# Exploring a nanobody's interface with DNA polymerase III subunit beta

The surface this nanobody covers is a stretch of loop and the helices and strands beside it, with a mix of greasy, polar and acidic side chains. It belongs to DNA polymerase III subunit beta from Alphaproteobacteria, and the sequence used may be just one domain of that protein.

Target sequence: MKLADVLATLKKAEPELRPHGVLHAGVFGSVARGENRHDSDIDIAVDLDDLTVLTIYDYAHVKNVVADLFDLPVDVVNRAALKPYLRDHVERELVYAF

Starting nanobody: EVQLVESGGGLVQPGGSLRLSCAASGGTLSGYVVGWFRQAPGKEREFVAAIRWSDGSTAYADSVKGRFTISADNSKNTAYLQMNSLKPEDTAVYYCAKKYVAIVDDWGQGTLVTVSS

The predicted pose of the binder on its target:
Amino acid sequence: MKLADVLATLKKAEPELRPHGVLHAGVFGSVARGENRHDSDIDIAVDLDDLTVLTIYDYAHVKNVVADLFDLPVDVVNRAALKPYLRDHVERELVYAF
Amino acid sequence: EVQLVESGGGLVQPGGSLRLSCAASGGTLSGYVVGWFRQAPGKEREFVAAIRWSDGSTAYADSVKGRFTISADNSKNTAYLQMNSLKPEDTAVYYCAKKYVAIVDDWGQGTLVTVSS
Repeated sequence: MKLADVLATLKKAEPELRPHGVLHAGVFGSVARGENRHDSDIDIAVDLDDLTVLTIYDYAHVKNVVADLFDLPVDVVNRAALKPYLRDHVERELVYAF
Repeated sequence: EVQLVESGGGLVQPGGSLRLSCAASGGTLSGYVVGWFRQAPGKEREFVAAIRWSDGSTAYADSVKGRFTISADNSKNTAYLQMNSLKPEDTAVYYCAKKYVAIVDDWGQGTLVTVSS
């Protein structure tokens, strides 16, 4: 999938993602850099509401809902939980859909 | 390091009220989300209520909305759970927990609440 297609899919899904605590969602990794192959994983970073997403089960549900938007493997990361060096790296290439 | 101690559990009749306390020691709760969870015998631990310490925003499980109120007293470094209109299905061990950034990272030892005739 191209970056624009992933962003459009995420943006369209915003009303369904927000009730699960997804405040913002963006694309990083090879798709964001335009370096992805046809079968590449889709890397998505999310910003989460800390009153909605409290436990590992809440987070797993968020990951499942986001992954179900795509036919390719999706890697979902919580941007706020990334270690500083990795968060800086992700944020340099992150393109928000919403 | 911040440690949590729950208190206020006990035996109460249906329709009654209790107030649980979650006192923190060893540091401030600034920057934390503090929550109450409960576990009935043979069931998994479930969410009850949470409060964001910084701005007082709250969230509740559907099963307790309108009956339970979570609050915070910064001067006492304590969170409270006011439980009204108690029902037998509210019987459980109630745990206070804190969350910094990601996921709940620490739990109290629990306080037993029994709602019975």

All structures and binding effects here are computed predictions, not measurements. Each trial makes one swap in the incumbent, the best design so far, and is compared with it. Residues are numbered sequentially along each chain, not by an antibody scheme, and CDR1, CDR2 and CDR3 are the nanobody's binding loops. The first incumbent is the starting design, which the modelling cannot place reliably on the target.

## Trial 1: Val33→Pro

Val33 sits in the binder's CDR1 and has no dependable contacts yet. Is the Val33→Pro variant predicted to be worse at binding than the incumbent?

Yes, it is worse, and its placement stays uncertain. Proline restricts the backbone and removes an amide hydrogen, which may distort the loop.

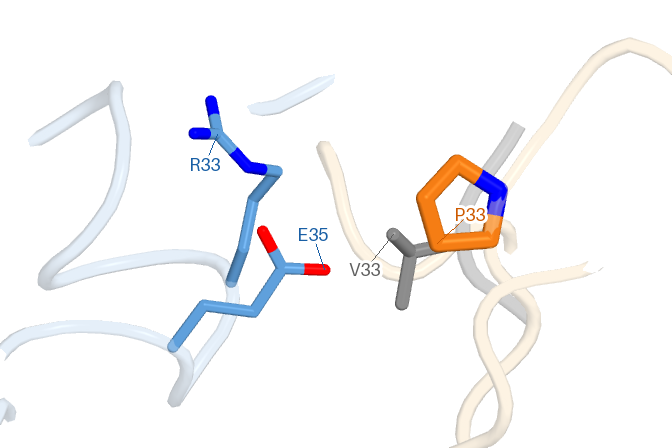
Val33→Pro near target Arg33 and Glu35, with the old binder laid onto the new pose; in the close-ups the old side chain is gray, the new one orange and target residues blue. Dashes in these pictures mark polar contacts in a single prediction; the text goes by what most predictions agree on, which may be fewer bonds.

## Trial 2: Arg52→Ile

The binder's Arg52, in CDR2, also has no established partner. How does Arg52→Ile look for binding?

Poor: predicted binding deteriorates, and no clear binding mode emerges. A long, positive side chain becomes short and greasy, so the loss of charge or reach may be responsible.

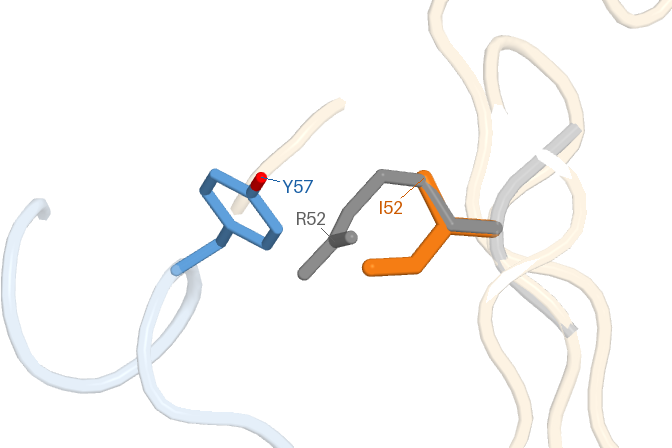
Arg52→Ile near target Tyr57, with the old binder laid onto the new pose.

## Trial 3: Arg52→Phe

Consider an aromatic ring in place of the same arginine, whose contacts remain unknown. Does Arg52→Phe raise, lower or preserve predicted binding?

It lowers it, again without a trustworthy placement. Two hydrophobic replacements of different shapes both lose ground, suggesting that arginine's charged tip matters.

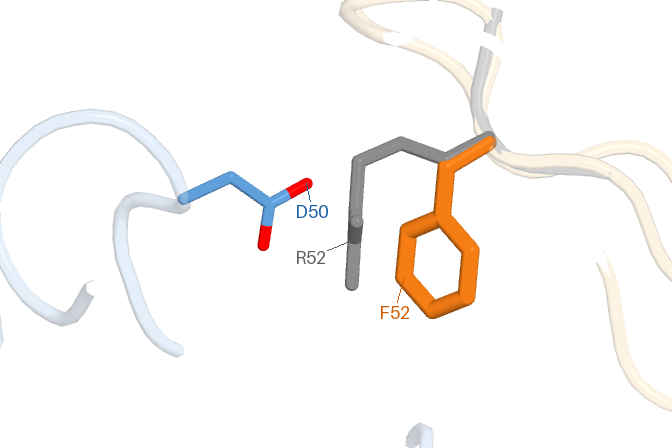
Arg52→Phe near target Asp50, with the old binder laid onto the new pose.

## Trial 4: Ala50→Ser

Ala50 is a small residue in the binder's CDR2, with no contacts that can yet be assigned. Is the Ala50→Ser variant predicted to be a stronger or weaker binder than the incumbent?

Neither: it is about on par, so alanine stays. The complex remains ill defined, and one added hydroxyl may be too small a change to matter.

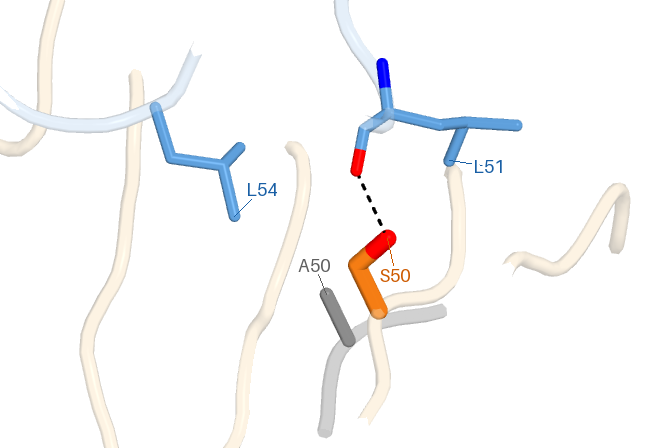
Ala50→Ser with target Leu51 and Leu54.

## Trial 5: Ser57→Ile

Further along the binder's CDR2, Ser57 has no known partner either. Is the Ser57→Ile variant expected to bind worse than the incumbent?

No, it is roughly equivalent, and serine is retained. The placement is still unresolved, but the position seems to tolerate a larger, greasy side chain without profiting from it.

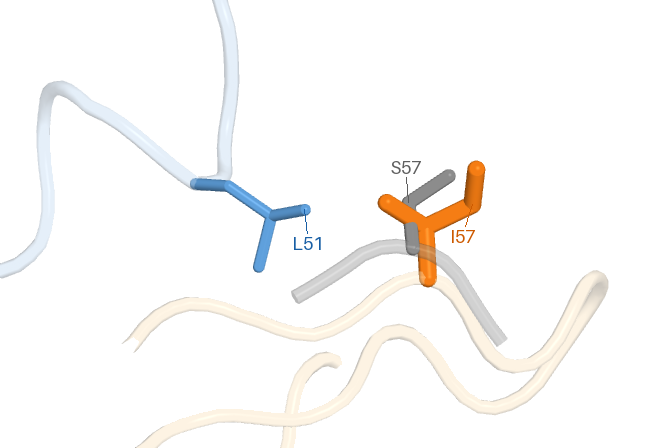
Ser57→Ile with target Leu51.

## Trial 6: Val101→Ala

Val101 lies in the binder's CDR3, and what it touches is so far uncertain. How does Val101→Ala look for binding?

Unremarkable, with predicted binding about unchanged, so valine stays. Since neither version docks convincingly, the tie says little about what this position could offer.

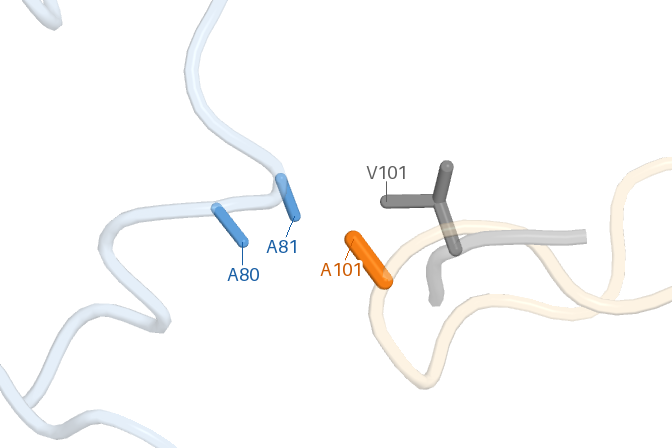
Val101→Ala with target Ala80 and Ala81.

## Trial 7: Ala50→Leu

Consider Ala50→Leu, back at the CDR2 alanine whose surroundings are still undefined. Does it raise, lower or preserve predicted binding?

It lowers it, and the binder finds no settled position. Serine is tolerated here while leucine is not, which hints at limited room.

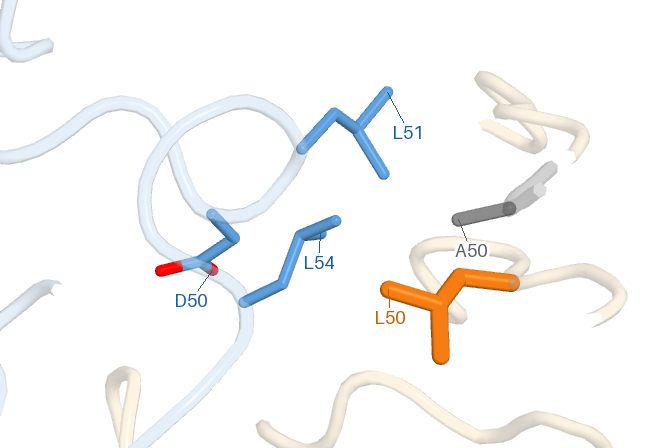
Ala50→Leu with target Asp50, Leu51 and Leu54.

## Trial 8: Lys99→Met

Lys99, in the binder's CDR3, has no reliable contacts in the incumbent. Is the Lys99→Met variant predicted to be a stronger or weaker binder?

Stronger, and it becomes the new incumbent. The nanobody now takes up a credible position, with Met99 resting against target Leu54. Methionine is long and flexible like lysine but uncharged, so it probably covers the leucine without the cost of pulling a charge out of water.

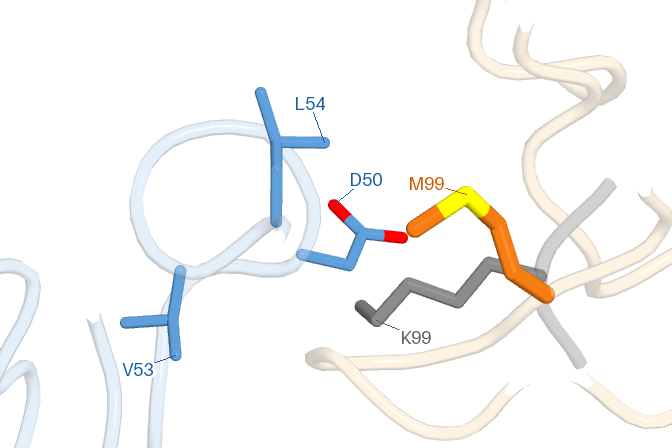
Lys99→Met with target Asp50, Val53 and Leu54.

## Trial 9: Val101→Ile

With Met99 in place, the binder's Val101 sits against target Leu48, Asp50 and Val53. Is the Val101→Ile variant predicted to be worse at binding than the incumbent?

Yes, it is worse. Ile101 touches the same residues, while the binder's neighbouring Tyr100 loses its contact with target Asp50. The extra carbon finds no new partner and may nudge the loop out of position.

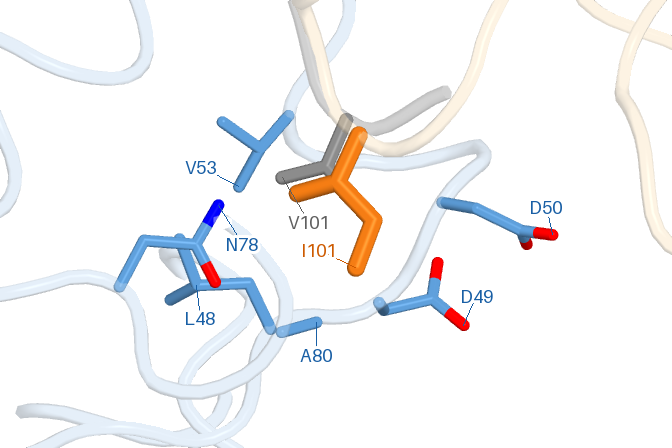
Val101→Ile with target Leu48, Asp50, Val53 and Asn78.

## Trial 10: Ser57→Asp

The binder's Ser57 now just grazes target Leu51. How does Ser57→Asp look for binding?

Poor: predicted binding deteriorates, and the placement becomes unreliable. Target Leu51 is greasy and follows the acidic Asp49 and Asp50, so a negative charge is plausibly unwelcome here. That would fit the earlier tolerance of uncharged isoleucine.

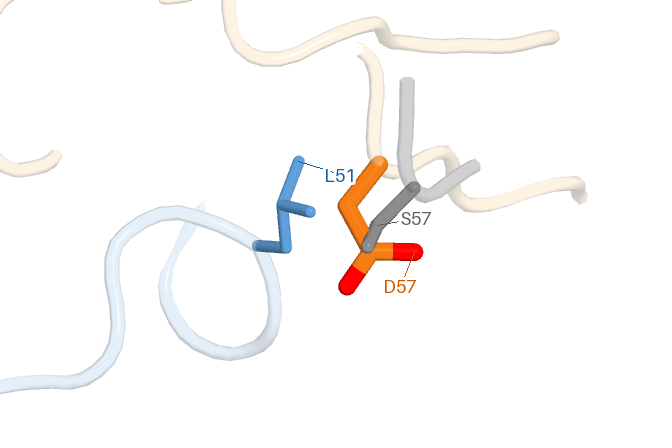
Ser57→Asp with target Leu51.

## Trial 11: Val101→Thr

Consider Val101→Thr, where the binder's valine still meets target Leu48, Asp50 and Val53. Does it raise, lower or preserve predicted binding?

It raises it by a large margin, and this variant takes over as incumbent. Thr101 keeps the contacts with Leu48 and Asp50, gives up Val53, and hydrogen-bonds to target Asn78 through both side chain and backbone. Elsewhere, the binder's Phe47 reaches target Thr55, and its Ile103 reaches target Ala81.

Threonine has nearly valine's shape, with a hydroxyl in place of one methyl. It probably fits the same space while satisfying a polar partner, something the side chains of alanine, valine and isoleucine cannot do.

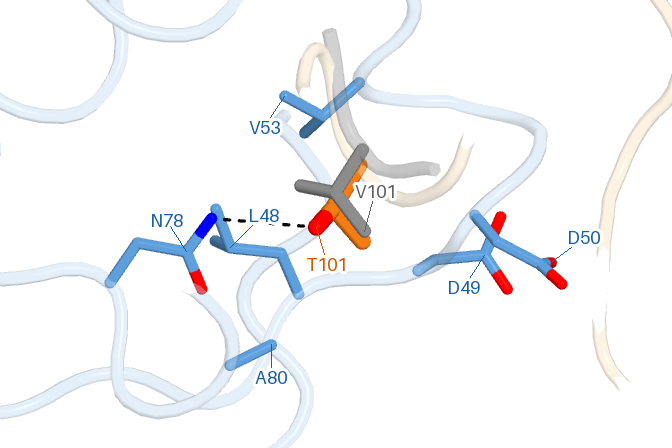
Val101→Thr with target Leu48, Asp50, Val53 and Asn78.

## Trial 12: Ala102→Glu

Next door in CDR3, the binder's Ala102 touches target Thr55 and forms a backbone-to-backbone hydrogen bond with target Val53. Is the Ala102→Glu variant predicted to be a stronger or weaker binder than the incumbent?

Stronger, so Glu102 joins Met99 and Thr101 in the new incumbent. It keeps the Thr55 contact, extends to target Tyr59 and hydrogen-bonds to target Asn78. The backbone bond to Val53 disappears, as does Thr101's backbone bond to Asn78. The longer side chain's packing and polar tip apparently outweigh those losses.

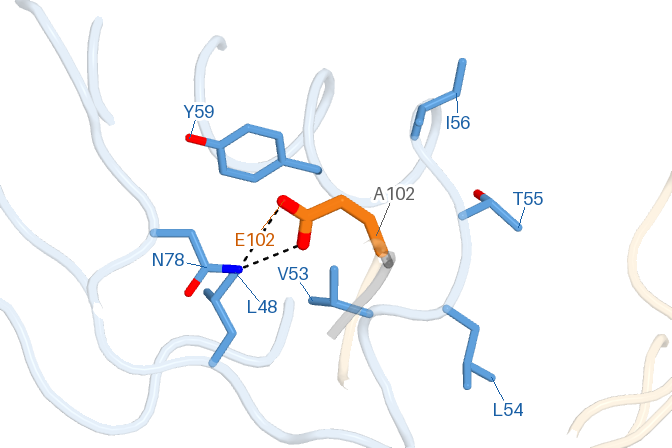
Ala102→Glu with target Val53, Thr55, Tyr59 and Asn78.

## Trial 13: Ala50→Ile

In the current incumbent, the binder's Ala50 lightly brushes target Leu51 and Leu54. Is the Ala50→Ile variant expected to bind worse?

Yes, far worse, and the complex no longer has a well-defined arrangement. Nearby leucines might seem to invite a larger hydrophobic residue, but both leucine and isoleucine lose out here while serine ties. The likeliest reading is that only a small side chain fits.

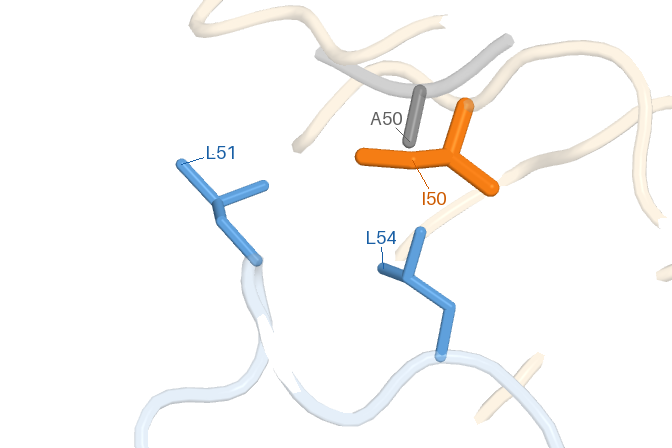
Ala50→Ile with target Leu51 and Leu54.

## Trial 14: Ala59→Phe

Ala59, also in the binder's CDR2, makes only glancing contact with target Leu51 and Leu54. How does Ala59→Phe look for binding?

Poor, as predicted binding declines. Yet Phe59 presses against target Leu54, and the binder's Ala50 moves into closer contact with it too. These contacts do not explain the decline, and they show that added packing need not improve a design.

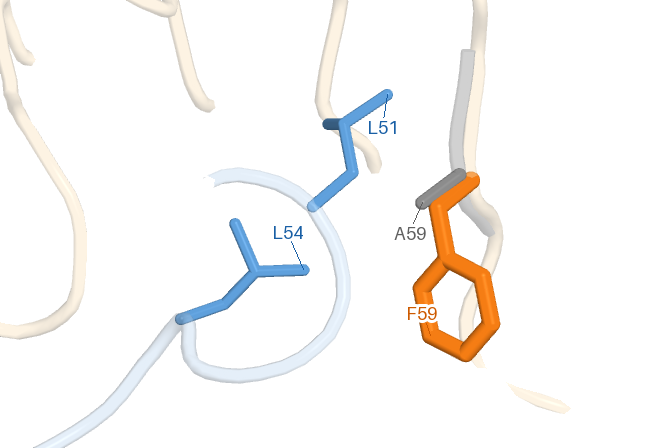
Ala59→Phe with target Leu51 and Leu54.

## Trial 15: Thr101→Leu

Consider Thr101→Leu, at the binder residue that nestles against target Leu48 and Asp50 and hydrogen-bonds to Asn78. Does it raise, lower or preserve predicted binding?

It lowers it sharply, leaving no dependable placement. Leucine removes the hydroxyl and adds bulk, and either could hurt. Together with the isoleucine result, this points to a tight site that rewards a small polar group.

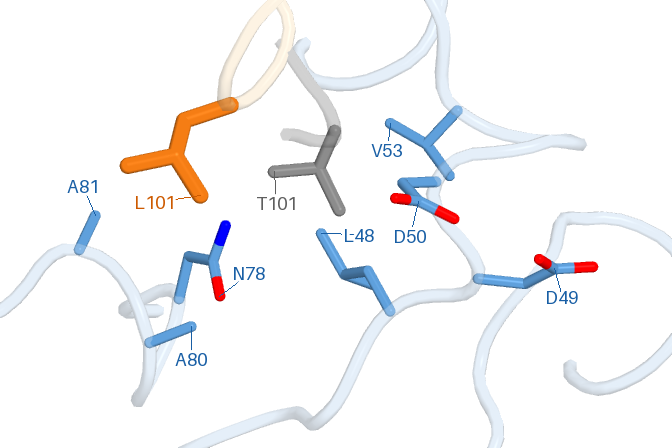
Thr101→Leu with target Leu48, Asp50 and Asn78.

## Trial 16: Glu102→Gly

The binder's Glu102 lies against target Thr55 and Tyr59 and hydrogen-bonds to Asn78. Is the Glu102→Gly variant predicted to be a stronger or weaker binder than the incumbent?

Much weaker. Gly102 recovers the backbone bond to target Val53 that alanine made, but loses all of glutamate's contacts, and it may loosen the loop as well. Both comparisons at this position suggest that the side chain is worth more than that backbone bond.

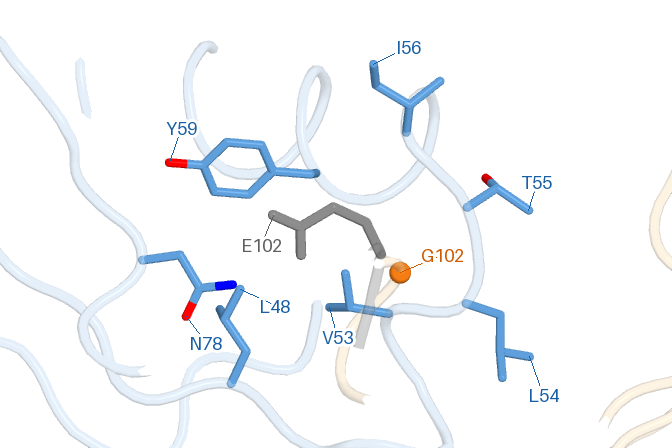
Glu102→Gly with target Val53, Thr55, Tyr59 and Asn78.

## The best design and what the target wants

The overall best is the design from trial 12, carrying Lys99→Met, Val101→Thr and Ala102→Glu. It is predicted to bind far better than the starting nanobody, and its interface is modelled with confidence.

Final nanobody: EVQLVESGGGLVQPGGSLRLSCAASGGTLSGYVVGWFRQAPGKEREFVAAIRWSDGSTAYADSVKGRFTISADNSKNTAYLQMNSLKPEDTAVYYCAKMYTEIVDDWGQGTLVTVSS

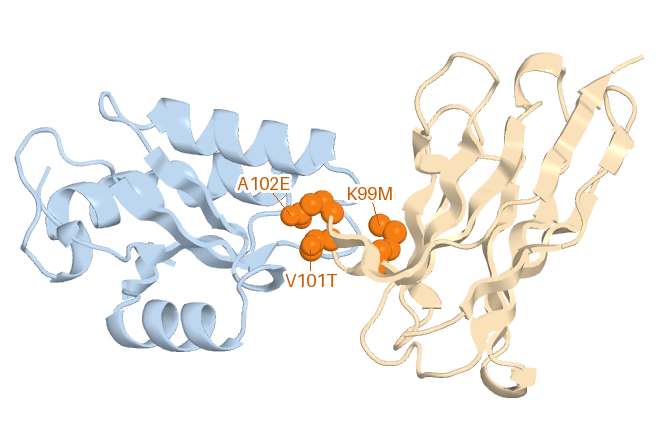
The whole final complex, with the target pale blue, the binder pale orange and the side chains that differ from the start as orange spheres.

The predictions favor a binder whose CDR3 carries the interface. Position 99 does best with an uncharged, greasy side chain, methionine, against target Leu54. Position 101 suits a compact threonine that meets target Leu48 and Asp50 while hydrogen-bonding to Asn78. Position 102 suits a long polar side chain, glutamate, that reaches target Thr55, Tyr59 and Asn78.

Around this core, the models favor keeping the binder's Arg52, which forms salt bridges with target Asp49 and Asp50 and touches Leu51. That charge pairing plausibly explains why its hydrophobic replacements fare worse. The binder's Val33 also lies against target Asp50 and Leu51.

Other binder residues make contacts whose worth no swap tests. In CDR3, Tyr100 meets target Asp50 and Ala80, and Ile103 meets Ala81. In the framework, Phe47 rests on target Leu54, and Glu44 hydrogen-bonds to target Tyr57.

On the binder, the predictions argue against proline at 33, hydrophobic replacements at 52, a negative charge at 57 and glycine at 102. They also discourage larger greasy side chains at 50, 59 and 101, even with target leucines close by. What they favor is a close fit, with hydrophobic cover for the target's Leu54, a positive charge for its Asp49 and Asp50, and hydrogen-bond partners for its Asn78.